# Nanobody mutations against a LytR/AlgR family response regulator

The target is a DNA-binding LytR/AlgR family response regulator from Arcicella.

Target sequence: MIPQHIFQIQFKLGKRATFFANEIIFFEGEINYTRIHFAMGKTRLISKTLSNVEERVNTDCFLRINRKYLVNQKFISKVGRKSIVLLDGRILPISRRKRFVVS

Starting nanobody, numbered sequentially rather than by an antibody scheme: QVQLVESGGGVVQPGRSLRLSCAASGFSVSIWRLGWYRQAPGKQRELVARIDPVGDETNYADSVKGRFTISRDNSKNTMYLQMNSLKPEDTAVYYCAAANIFSRPGEYRHWGQGTQVTVSS

In silico complex, binder last:
Amino acid sequence: MIPQHIFQIQFKLGKRATFFANEIIFFEGEINYTRIHFAMGKTRLISKTLSNVEERVNTDCFLRINRKYLVNQKFISKVGRKSIVLLDGRILPISRRKRFVVS
Amino acid sequence: QVQLVESGGGVVQPGRSLRLSCAASGFSVSIWRLGWYRQAPGKQRELVARIDPVGDETNYADSVKGRFTISRDNSKNTMYLQMNSLKPEDTAVYYCAAANIFSRPGEYRHWGQGTQVTVSS
């Protein structure tokens, strides 16, 4: 089976690290930094904005639900009107601009 | 990779039923907006039915309301279109489509190859 997505994220210290999409639950923006939330429970801070990370990931795999969160769709258990629920029970808000629009 | 594969098309007499299937991979049908579109020869592609992940809200083209039902089965990662009381004007190639609900409104980026439905006596 071919992995769904492979991408590289360059860290603040100049290191290059490669992650598989299934290792990451979500990215959390923190002003000029992004916190990576891993499936195994640890986090890591990188010196990239959330928008920069968004440009480097597969946007069918990682969904931008607001200014703060970029979420791996495989870890979403439910989508509500104002929030999503992760497989681990965490609830993240959806911004007004990202809510459903009939077309 | 997102993939959508339609099946279930065929030739049927007016008044009969067909059930189309759209098998999805690379995403969960429970969290994306899904739709069926159709295109008859020489005509523009048109929306037939849409299902949203929140509340399972559905929308139908006026021409199919009451006859067609869109649904999904999360365990099989598959969307369906139940087409009852088929009419000759339903003849078209039917496409399933998927959109990330957090992308631009109304923008379906992923399409199946289409399945032919022909309703004739």
């Amino acid at each position: 089976m071919i992995p769904q997505h492979i991408f590289q994220i360059q860290f603040k210290l100049g290191k290059r690290a490669t992650f598989f999409a299934n290792e990451i639950i979500f990215f959390e923006g923190e002003i000029n930094y992004t916190r990576i939330h891993f499936a195994m429970g640890k986090t890591r801070l990188i010196s990239k904005t959330l928008s920069n990370v968004e440009e480097r990931v597969n946007t069918d795999c990682f969904l931008r639900i607001n200014r703060k969160y970029l979420v791996n769709q495989k870890f979403i258990s439910k989508v509500g009107r104002k929030s999503i629920v992760l497989l681990d029970g965490r609830i993240l808000p959806i911004s007004r601009r990202k809510r459903f629009v009939v077309s | 990779q997102v993939q959508l594969v339609e099946s279930g098309g065929g030739v049927v007499q007016p008044g009969r039923s067909l059930r189309l299937s759209c098998a999805a991979s690379g995403f969960s049908v429970s969290i994306w907006r899904l739709g069926w579109y159709r295109q008859a020869p020489g005509k523009q592609r048109e929306l037939v039915a849409r299902i949203d992940p929140v509340g399972d809200e559905t929308n139908y083209a006026d021409s199919v309301k009451g006859r067609f039902t869109i649904s999904r089965d999360n365990s099989k990662n598959t969307m369906y279109l139940q087409m009852n009381s088929l009419k000759p004007e339903d003849t078209a190639v039917y496409y399933c489509a998927a959109a990330n609900i957090f992308s631009r409104p109304g923008e379906y980026r992923h399409w199946g190859q289409g399945t032919q439905v022909t309703v004739s006596s």

All structures and binding effects described here are computed, not measured.

## G to V at position 26, I to W at position 101

Problem: What happens when these CDR1 and CDR3 residues both grow?

Solution: Predicted affinity falls, so the starting design remains the running best. Originally, the backbone of binder G26 hydrogen-bonds to target Q73, and binder I101 grazes target V79, K98 and F100. The variant cannot be placed reliably, which leaves each mutation's role unclear.

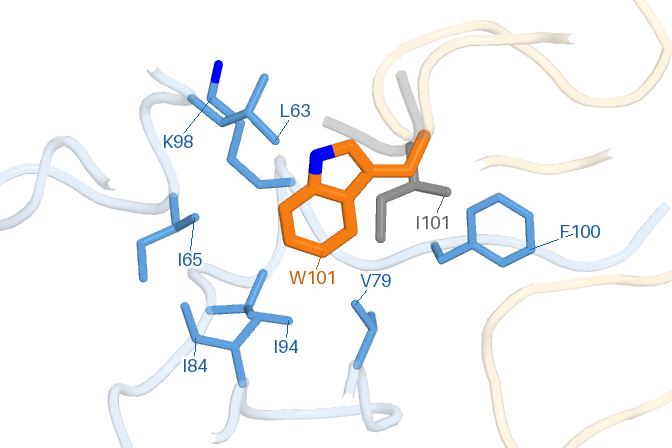
I to W at position 101, with the old side chain gray, the new one orange, and target residues including V79, K98 and F100 blue. Only one of the repeated predictions is pictured each time, with dashes for its possible hydrogen bonds; the text follows the consensus of the predictions, so the two can differ.

## I to S at position 31

Problem: How does a small polar residue fare at this CDR1 position?

Solution: The variant is predicted to bind worse and is dropped. Binder I31 rests against target Q73, I76 and V79. No dependable structure emerges with serine, but it probably gives up useful nonpolar contact.

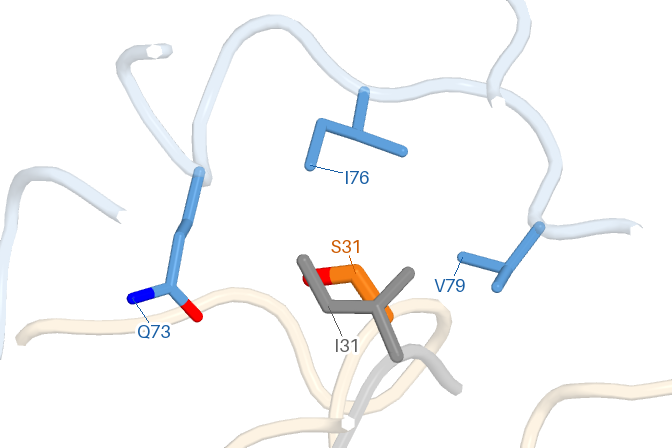
I to S at position 31, beside target Q73, I76 and V79.

## R to G at position 33, R to W at position 50

Problem: What follows from replacing one arginine in CDR1 and another in CDR2?

Solution: Predicted affinity falls sharply, and both arginines stay. Binder R33 hydrogen-bonds to the backbone of target V101, while binder R50 only brushes target S103. Glycine has no side chain to supply that bond, but with two mutations and an uncertain binding geometry, neither can be singled out.

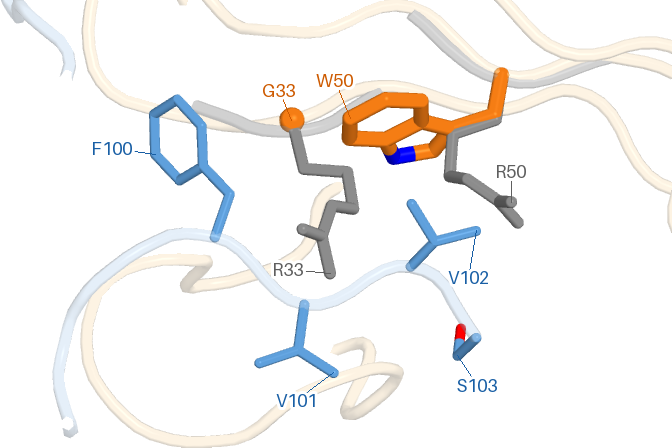
R to W at position 50 and R to G at position 33, laid onto the earlier design's pose near target F100, V101, V102 and S103.

## I to R at position 31

Problem: How does a long, charged side chain compare with this CDR1 isoleucine?

Solution: The variant is expected to be a much weaker binder, so I31 stays. Its placement is unresolved. Together with the serine result, this suggests that the patch around target I76 and V79 prefers a hydrophobic partner, and that burying a charge there is especially costly.

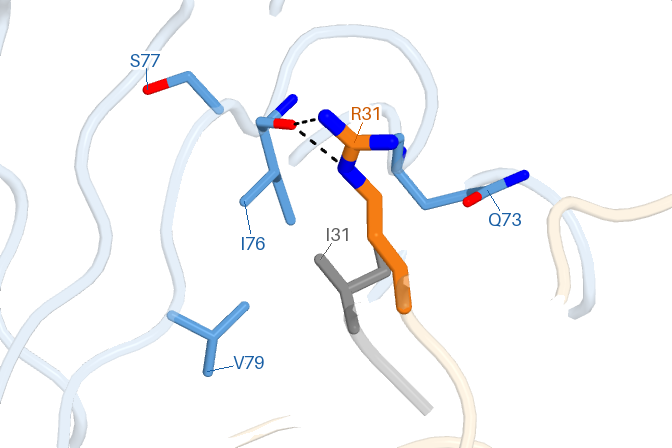
I to R at position 31, with target Q73, I76, S77 and V79.

## I to F at position 101, R to K at position 109

Problem: What do an aromatic ring and a swap of basic residues do in CDR3?

Solution: Predicted affinity is about the same, and neither mutation is kept. Binder F101 settles against target L63, V79 and I84, where isoleucine made only glancing contacts. However, binder K109 loses arginine's faint touch on target T59, and binder V54 leaves target G80. Gains and losses may cancel.

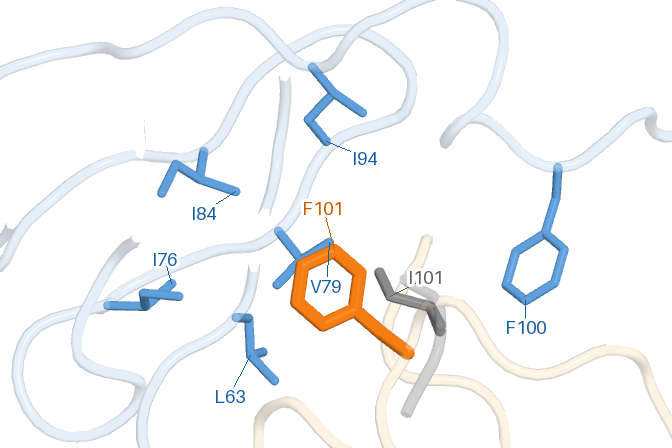
I to F at position 101, among target residues including L63, V79 and I84.

## F to L at position 102

Problem: What is the effect of trading this CDR3 ring for a smaller, branched side chain?

Solution: Predicted affinity rises, and the variant becomes the running best. Binder L102 retains contact with target L63 and K98 and adds R64, while giving up I65, I94 and a backbone hydrogen bond to K98. Nearby, binder I101 now meets target L63, and binder R104 and P105 meet target F100. Leucine may let the whole loop seat better.

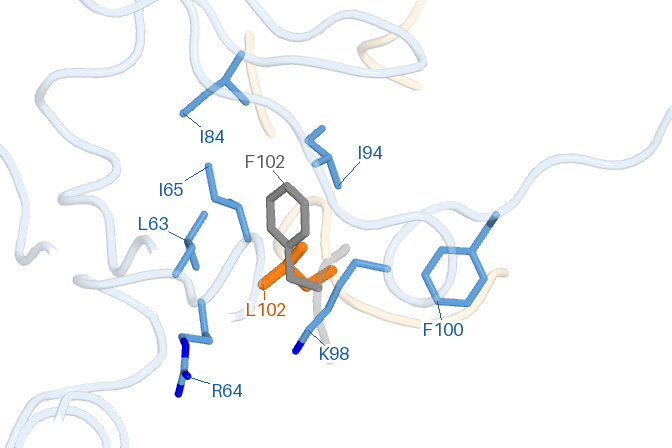
F to L at position 102, with target residues including L63, R64 and K98.

## W to N at position 32

Problem: How does a small amide compare with tryptophan in CDR1?

Solution: The variant is predicted to bind more weakly and is set aside. Binder W32 lies against target D60, whereas N32 hydrogen-bonds to target Q73. Binder I101 and P105 also lose their hold on target L63 and F100, respectively. The new bond apparently cannot repay the lost packing.

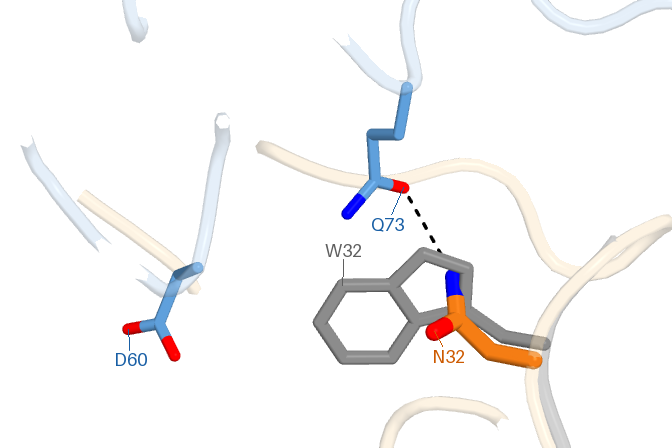
W to N at position 32, near target D60 and Q73.

## S to Q at position 28

Problem: Does a longer polar side chain matter at this CDR1 position?

Solution: Predicted affinity is essentially unchanged, so S28 stays. Serine scarcely reaches target Q73, while glutamine hydrogen-bonds to the backbones of target Q73 and I76. Those bonds may merely replace ones made with water.

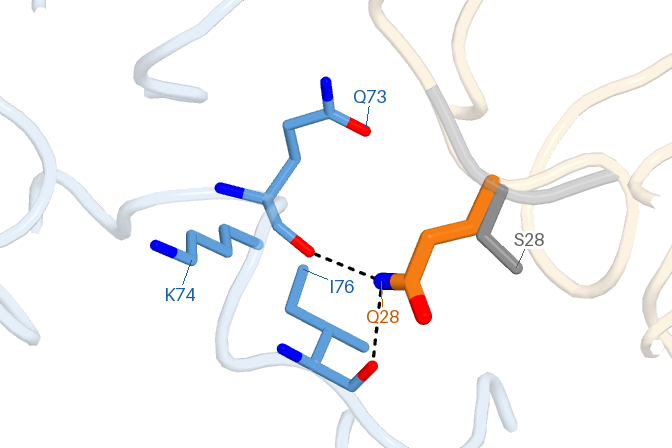
S to Q at position 28, alongside target Q73, K74 and I76.

## G to E at position 55, I to F at position 101

Problem: What results from pairing an acid in CDR2 with phenylalanine in CDR3?

Solution: The variant is predicted to bind more tightly, and both mutations join L102 in the running best. Binder I101 contacts target L63 and V79; F101 extends this hydrophobic cluster to I65, I76 and I84. Binder L102 also gains target I65. Position 55 has no lasting contact before or after, so the ring is a plausible contributor, but it is not tested alone, and its earlier pairing was neutral.

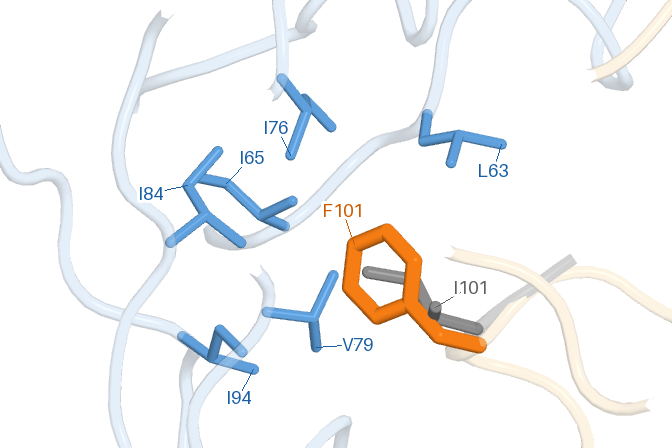
I to F at position 101, amid target L63, I65, I76, V79, I84 and I94.

## D to E at position 52, E to Y at position 57

Problem: What if one CDR2 acid lengthens and another becomes aromatic?

Solution: This variant is expected to be a stronger binder and becomes the running best. Binder E52 reaches target F100, where D52 had no stable partner. Binder Y57 covers target F100 and V102, where E57 only skimmed V102. In addition, binder E55 now packs against target R81 and forms a salt bridge with it, and binder N100 hydrogen-bonds to target D60, which binder V2 leaves. The benefit may be spread across these changes.

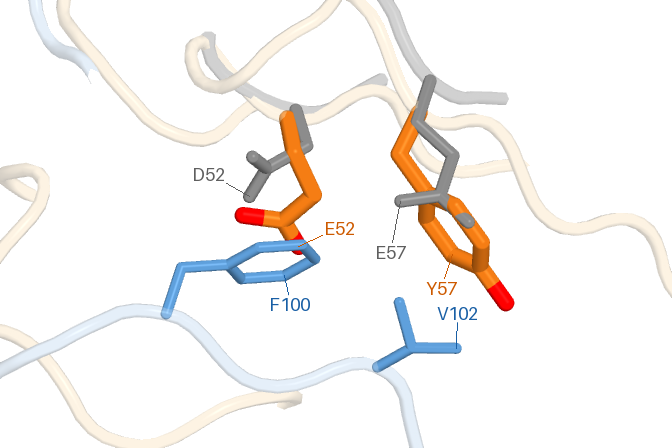
E to Y at position 57 and D to E at position 52, with target F100 and V102.

## G to L at position 26, F to W at position 101

Problem: How does added bulk in CDR1 and CDR3 affect the running best?

Solution: Predicted affinity falls steeply, and neither mutation is kept. Binder L26 touches target F7 but lacks glycine's backbone bond to target Q73. Binder W101 exchanges target I76 for I94, and binder L102 loses target R64. Both variants that enlarge G26 also carry W101, so either site could be responsible.

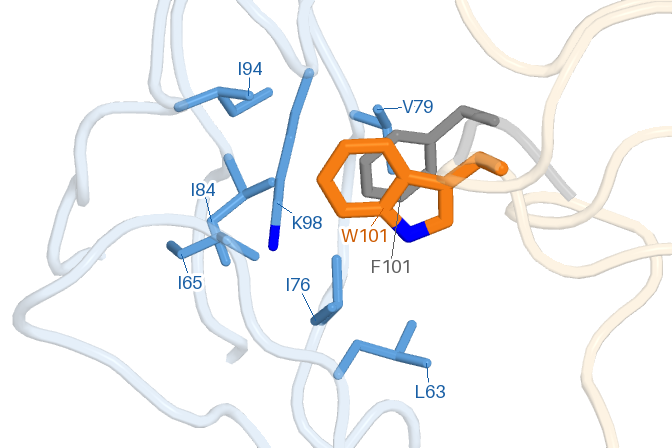
F to W at position 101, surrounded by target residues including L63, I76 and I94.

## V to Y at position 54

Problem: What does a large aromatic do in place of this CDR2 valine?

Solution: The variant is predicted to bind worse, so V54 stays. Tyrosine keeps valine's contacts with target V79, G80 and R81 but trades F100 for V102. Binder E52 and Y57 lose target F100 too, and binder N100 loses its bond to target D60. Despite some new packing elsewhere, the ring seems to unsettle its neighbours.

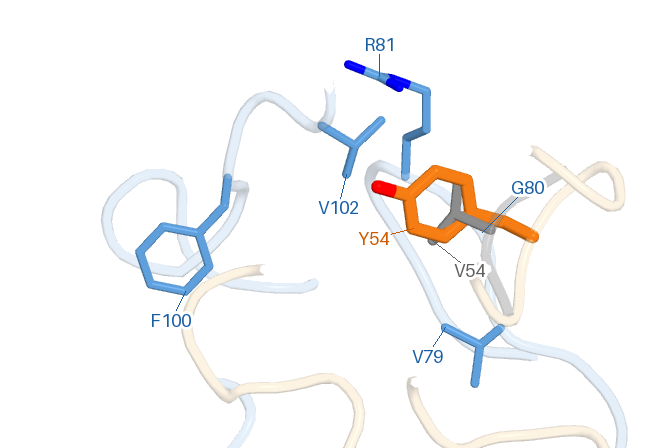
V to Y at position 54, beside target V79, G80, R81, F100 and V102.

## Y to F at position 57, L to F at position 102

Problem: How does phenylalanine fare at these CDR2 and CDR3 positions together?

Solution: The variant is predicted to bind far more weakly and is discarded. Binder F57 still covers target F100 and V102. Binder F102 adds target I94, but neighbouring F101 loses target I65. Crowding between adjacent rings would fit the earlier preference for L102, although the missing hydroxyl at position 57 may also matter.

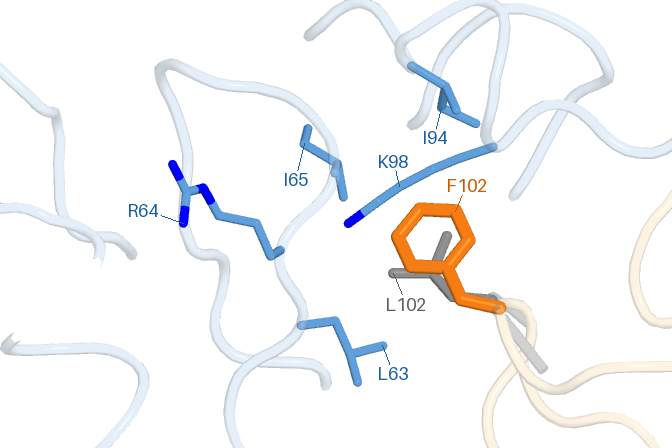
L to F at position 102, with target L63, R64, I65, I94 and K98.

## E to L at position 52

Problem: What happens when this CDR2 acid becomes hydrophobic?

Solution: Predicted affinity falls, and E52 is retained. Leucine contacts target V102 instead of F100. Binder V54 loses target R81 and F100, and binder E55 stops packing against R81. Although binder R104 and P105 pick up target F100, the loosening of CDR2 appears to count for more.

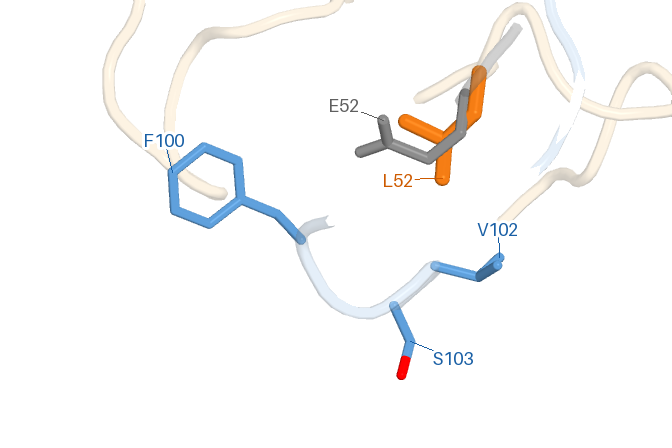
E to L at position 52, near target F100, V102 and S103.

## Y to D at position 57

Problem: How does a short acid compare with this CDR2 tyrosine?

Solution: The variant is expected to be a weaker binder and is not adopted. Binder D57 forms a salt bridge with target R81 but abandons F100 and V102. Binder E52 also loses target F100, and the bond from binder N100 to target D60 disappears. Covering the nonpolar patch seems worth more than another charge pair.

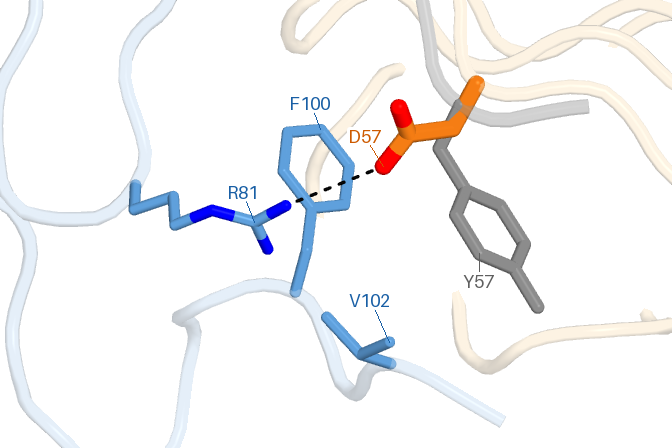
Y to D at position 57, with target R81, F100 and V102.

## E to D at position 55, N to H at position 100

Problem: What comes of a shorter acid in CDR2 combined with histidine in CDR3?

Solution: The variant is predicted to bind much worse, leaving the running best unchanged. Binder D55 keeps the salt bridge to target R81 without glutamate's packing. Binder H100 still touches target L63 but lacks asparagine's bond to D60. Binder F101 and L102 lose target I65 and R64, respectively. Either mutation could contribute.

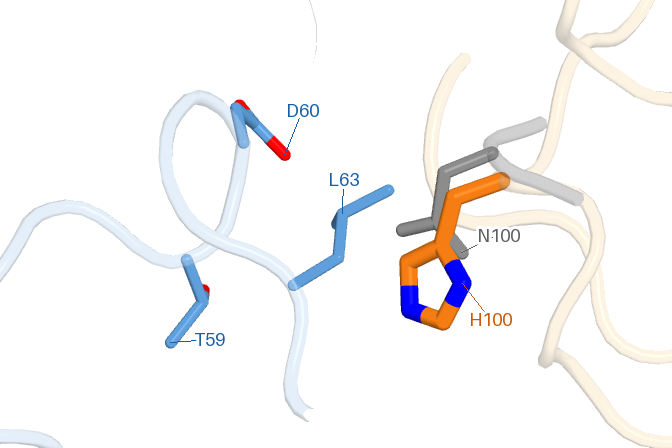
N to H at position 100, beside target T59, D60 and L63.

## N to H at position 100

Problem: What does this histidine do on its own?

Solution: Predicted affinity falls, though less than with the pair, and N100 stays. The bond to target D60 is again missing, binder L102 loses target R64, and binder G26 loses target Q73. A new bond from binder R109 to target T59 apparently does not compensate. The milder loss suggests that shortening E55 added a cost in the previous variant.

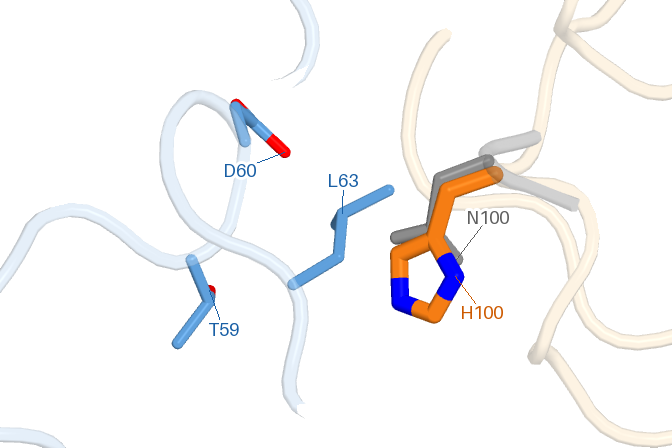
N to H at position 100, shown with target T59, D60 and L63.

## R to L at position 50, P to I at position 53

Problem: How do two branched hydrophobic residues fare in CDR2?

Solution: Predicted affinity falls a long way, and both mutations are dropped. Binder L50 loses arginine's slight contact with target S103, while binder I53 presses on target V79, which proline only grazed. Binder V54 loses target V79 and R81, and binder E52 loses target F100. Removing proline may reshape the loop, but its effect cannot be separated from that of replacing R50.

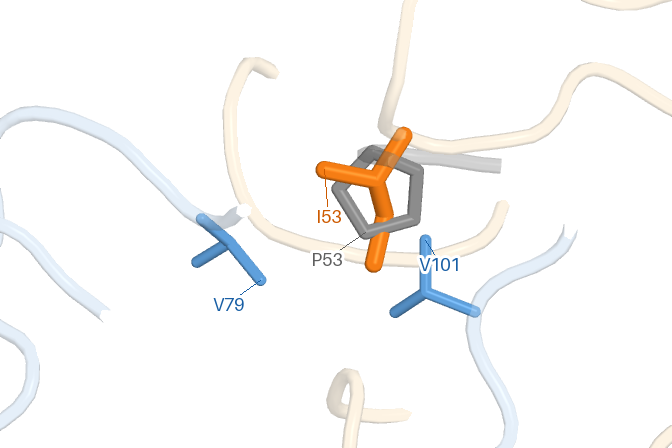
P to I at position 53, near target V79 and V101.

## E to Q at position 52, E to R at position 55

Problem: What if one CDR2 charge is neutralized and another reversed?

Solution: The variant is predicted to bind more weakly, so both glutamates stay. Their contacts with target F100 and R81 vanish with no steady replacement, and binder V54 loses target G80, R81 and F100. Repulsion between binder R55 and target R81 is plausible, though Q52 may share the responsibility.

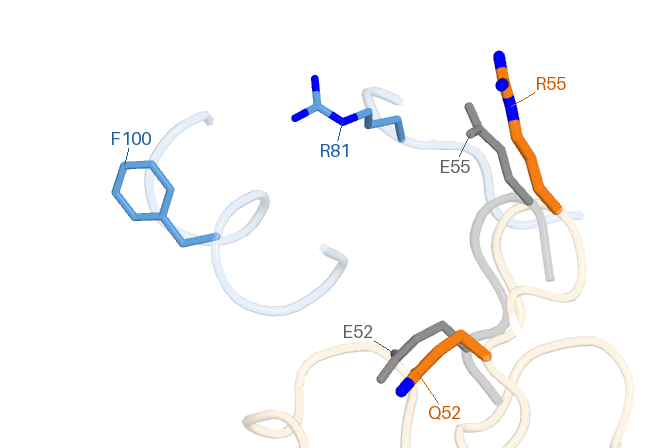
E to R at position 55 and E to Q at position 52, with target R81 and F100.

## The final design and what the target wants

The overall best carries D to E at position 52, G to E at position 55, E to Y at position 57, I to F at position 101 and F to L at position 102. It is predicted to bind far more tightly than the starting nanobody, with a confidently modelled interface.

Final sequence: QVQLVESGGGVVQPGRSLRLSCAASGFSVSIWRLGWYRQAPGKQRELVARIEPVEDYTNYADSVKGRFTISRDNSKNTMYLQMNSLKPEDTAVYYCAAANFLSRPGEYRHWGQGTQVTVSS

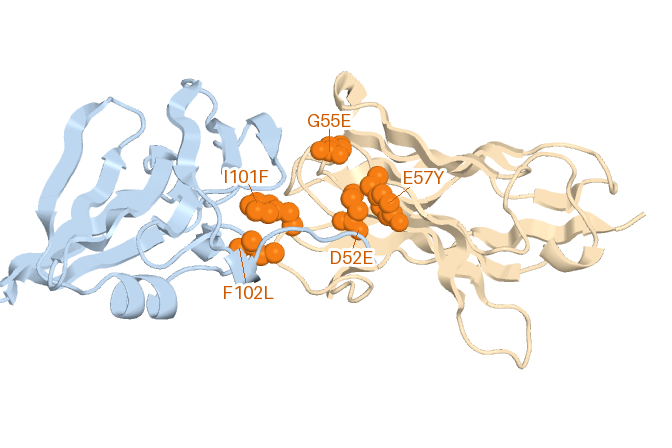
The whole final complex, with the target pale blue, the binder pale orange and the side chains that differ from the start as orange spheres.

The predictions favor hydrophobic side chains of well-matched size. In CDR3, binder F101 spans target L63, I65, I76, V79 and I84, with leucine preferred to a second ring at position 102. In CDR1, they favor nonpolar I31 against target I76 and V79, and the broad ring of binder W32 against target D60.

In CDR2, they favor compact V54, long acidic E52 and aromatic Y57 around target F100, with binder E55 paired to target R81. Hydrogen bonds complete the interface, from binder N100 and H110 to target D60 and from the backbone of binder G26 to target Q73.

The predictions argue against serine or arginine at binder position 31, asparagine at 32, leucine at 52, tyrosine at 54, aspartate at 57 and histidine at 100. Enlarging G26, placing tryptophan at 101 and replacing R33, R50, P53 or E55 also look risky, though that evidence comes only from paired mutations. A new hydrogen bond or salt bridge is not expected to help when it costs established packing.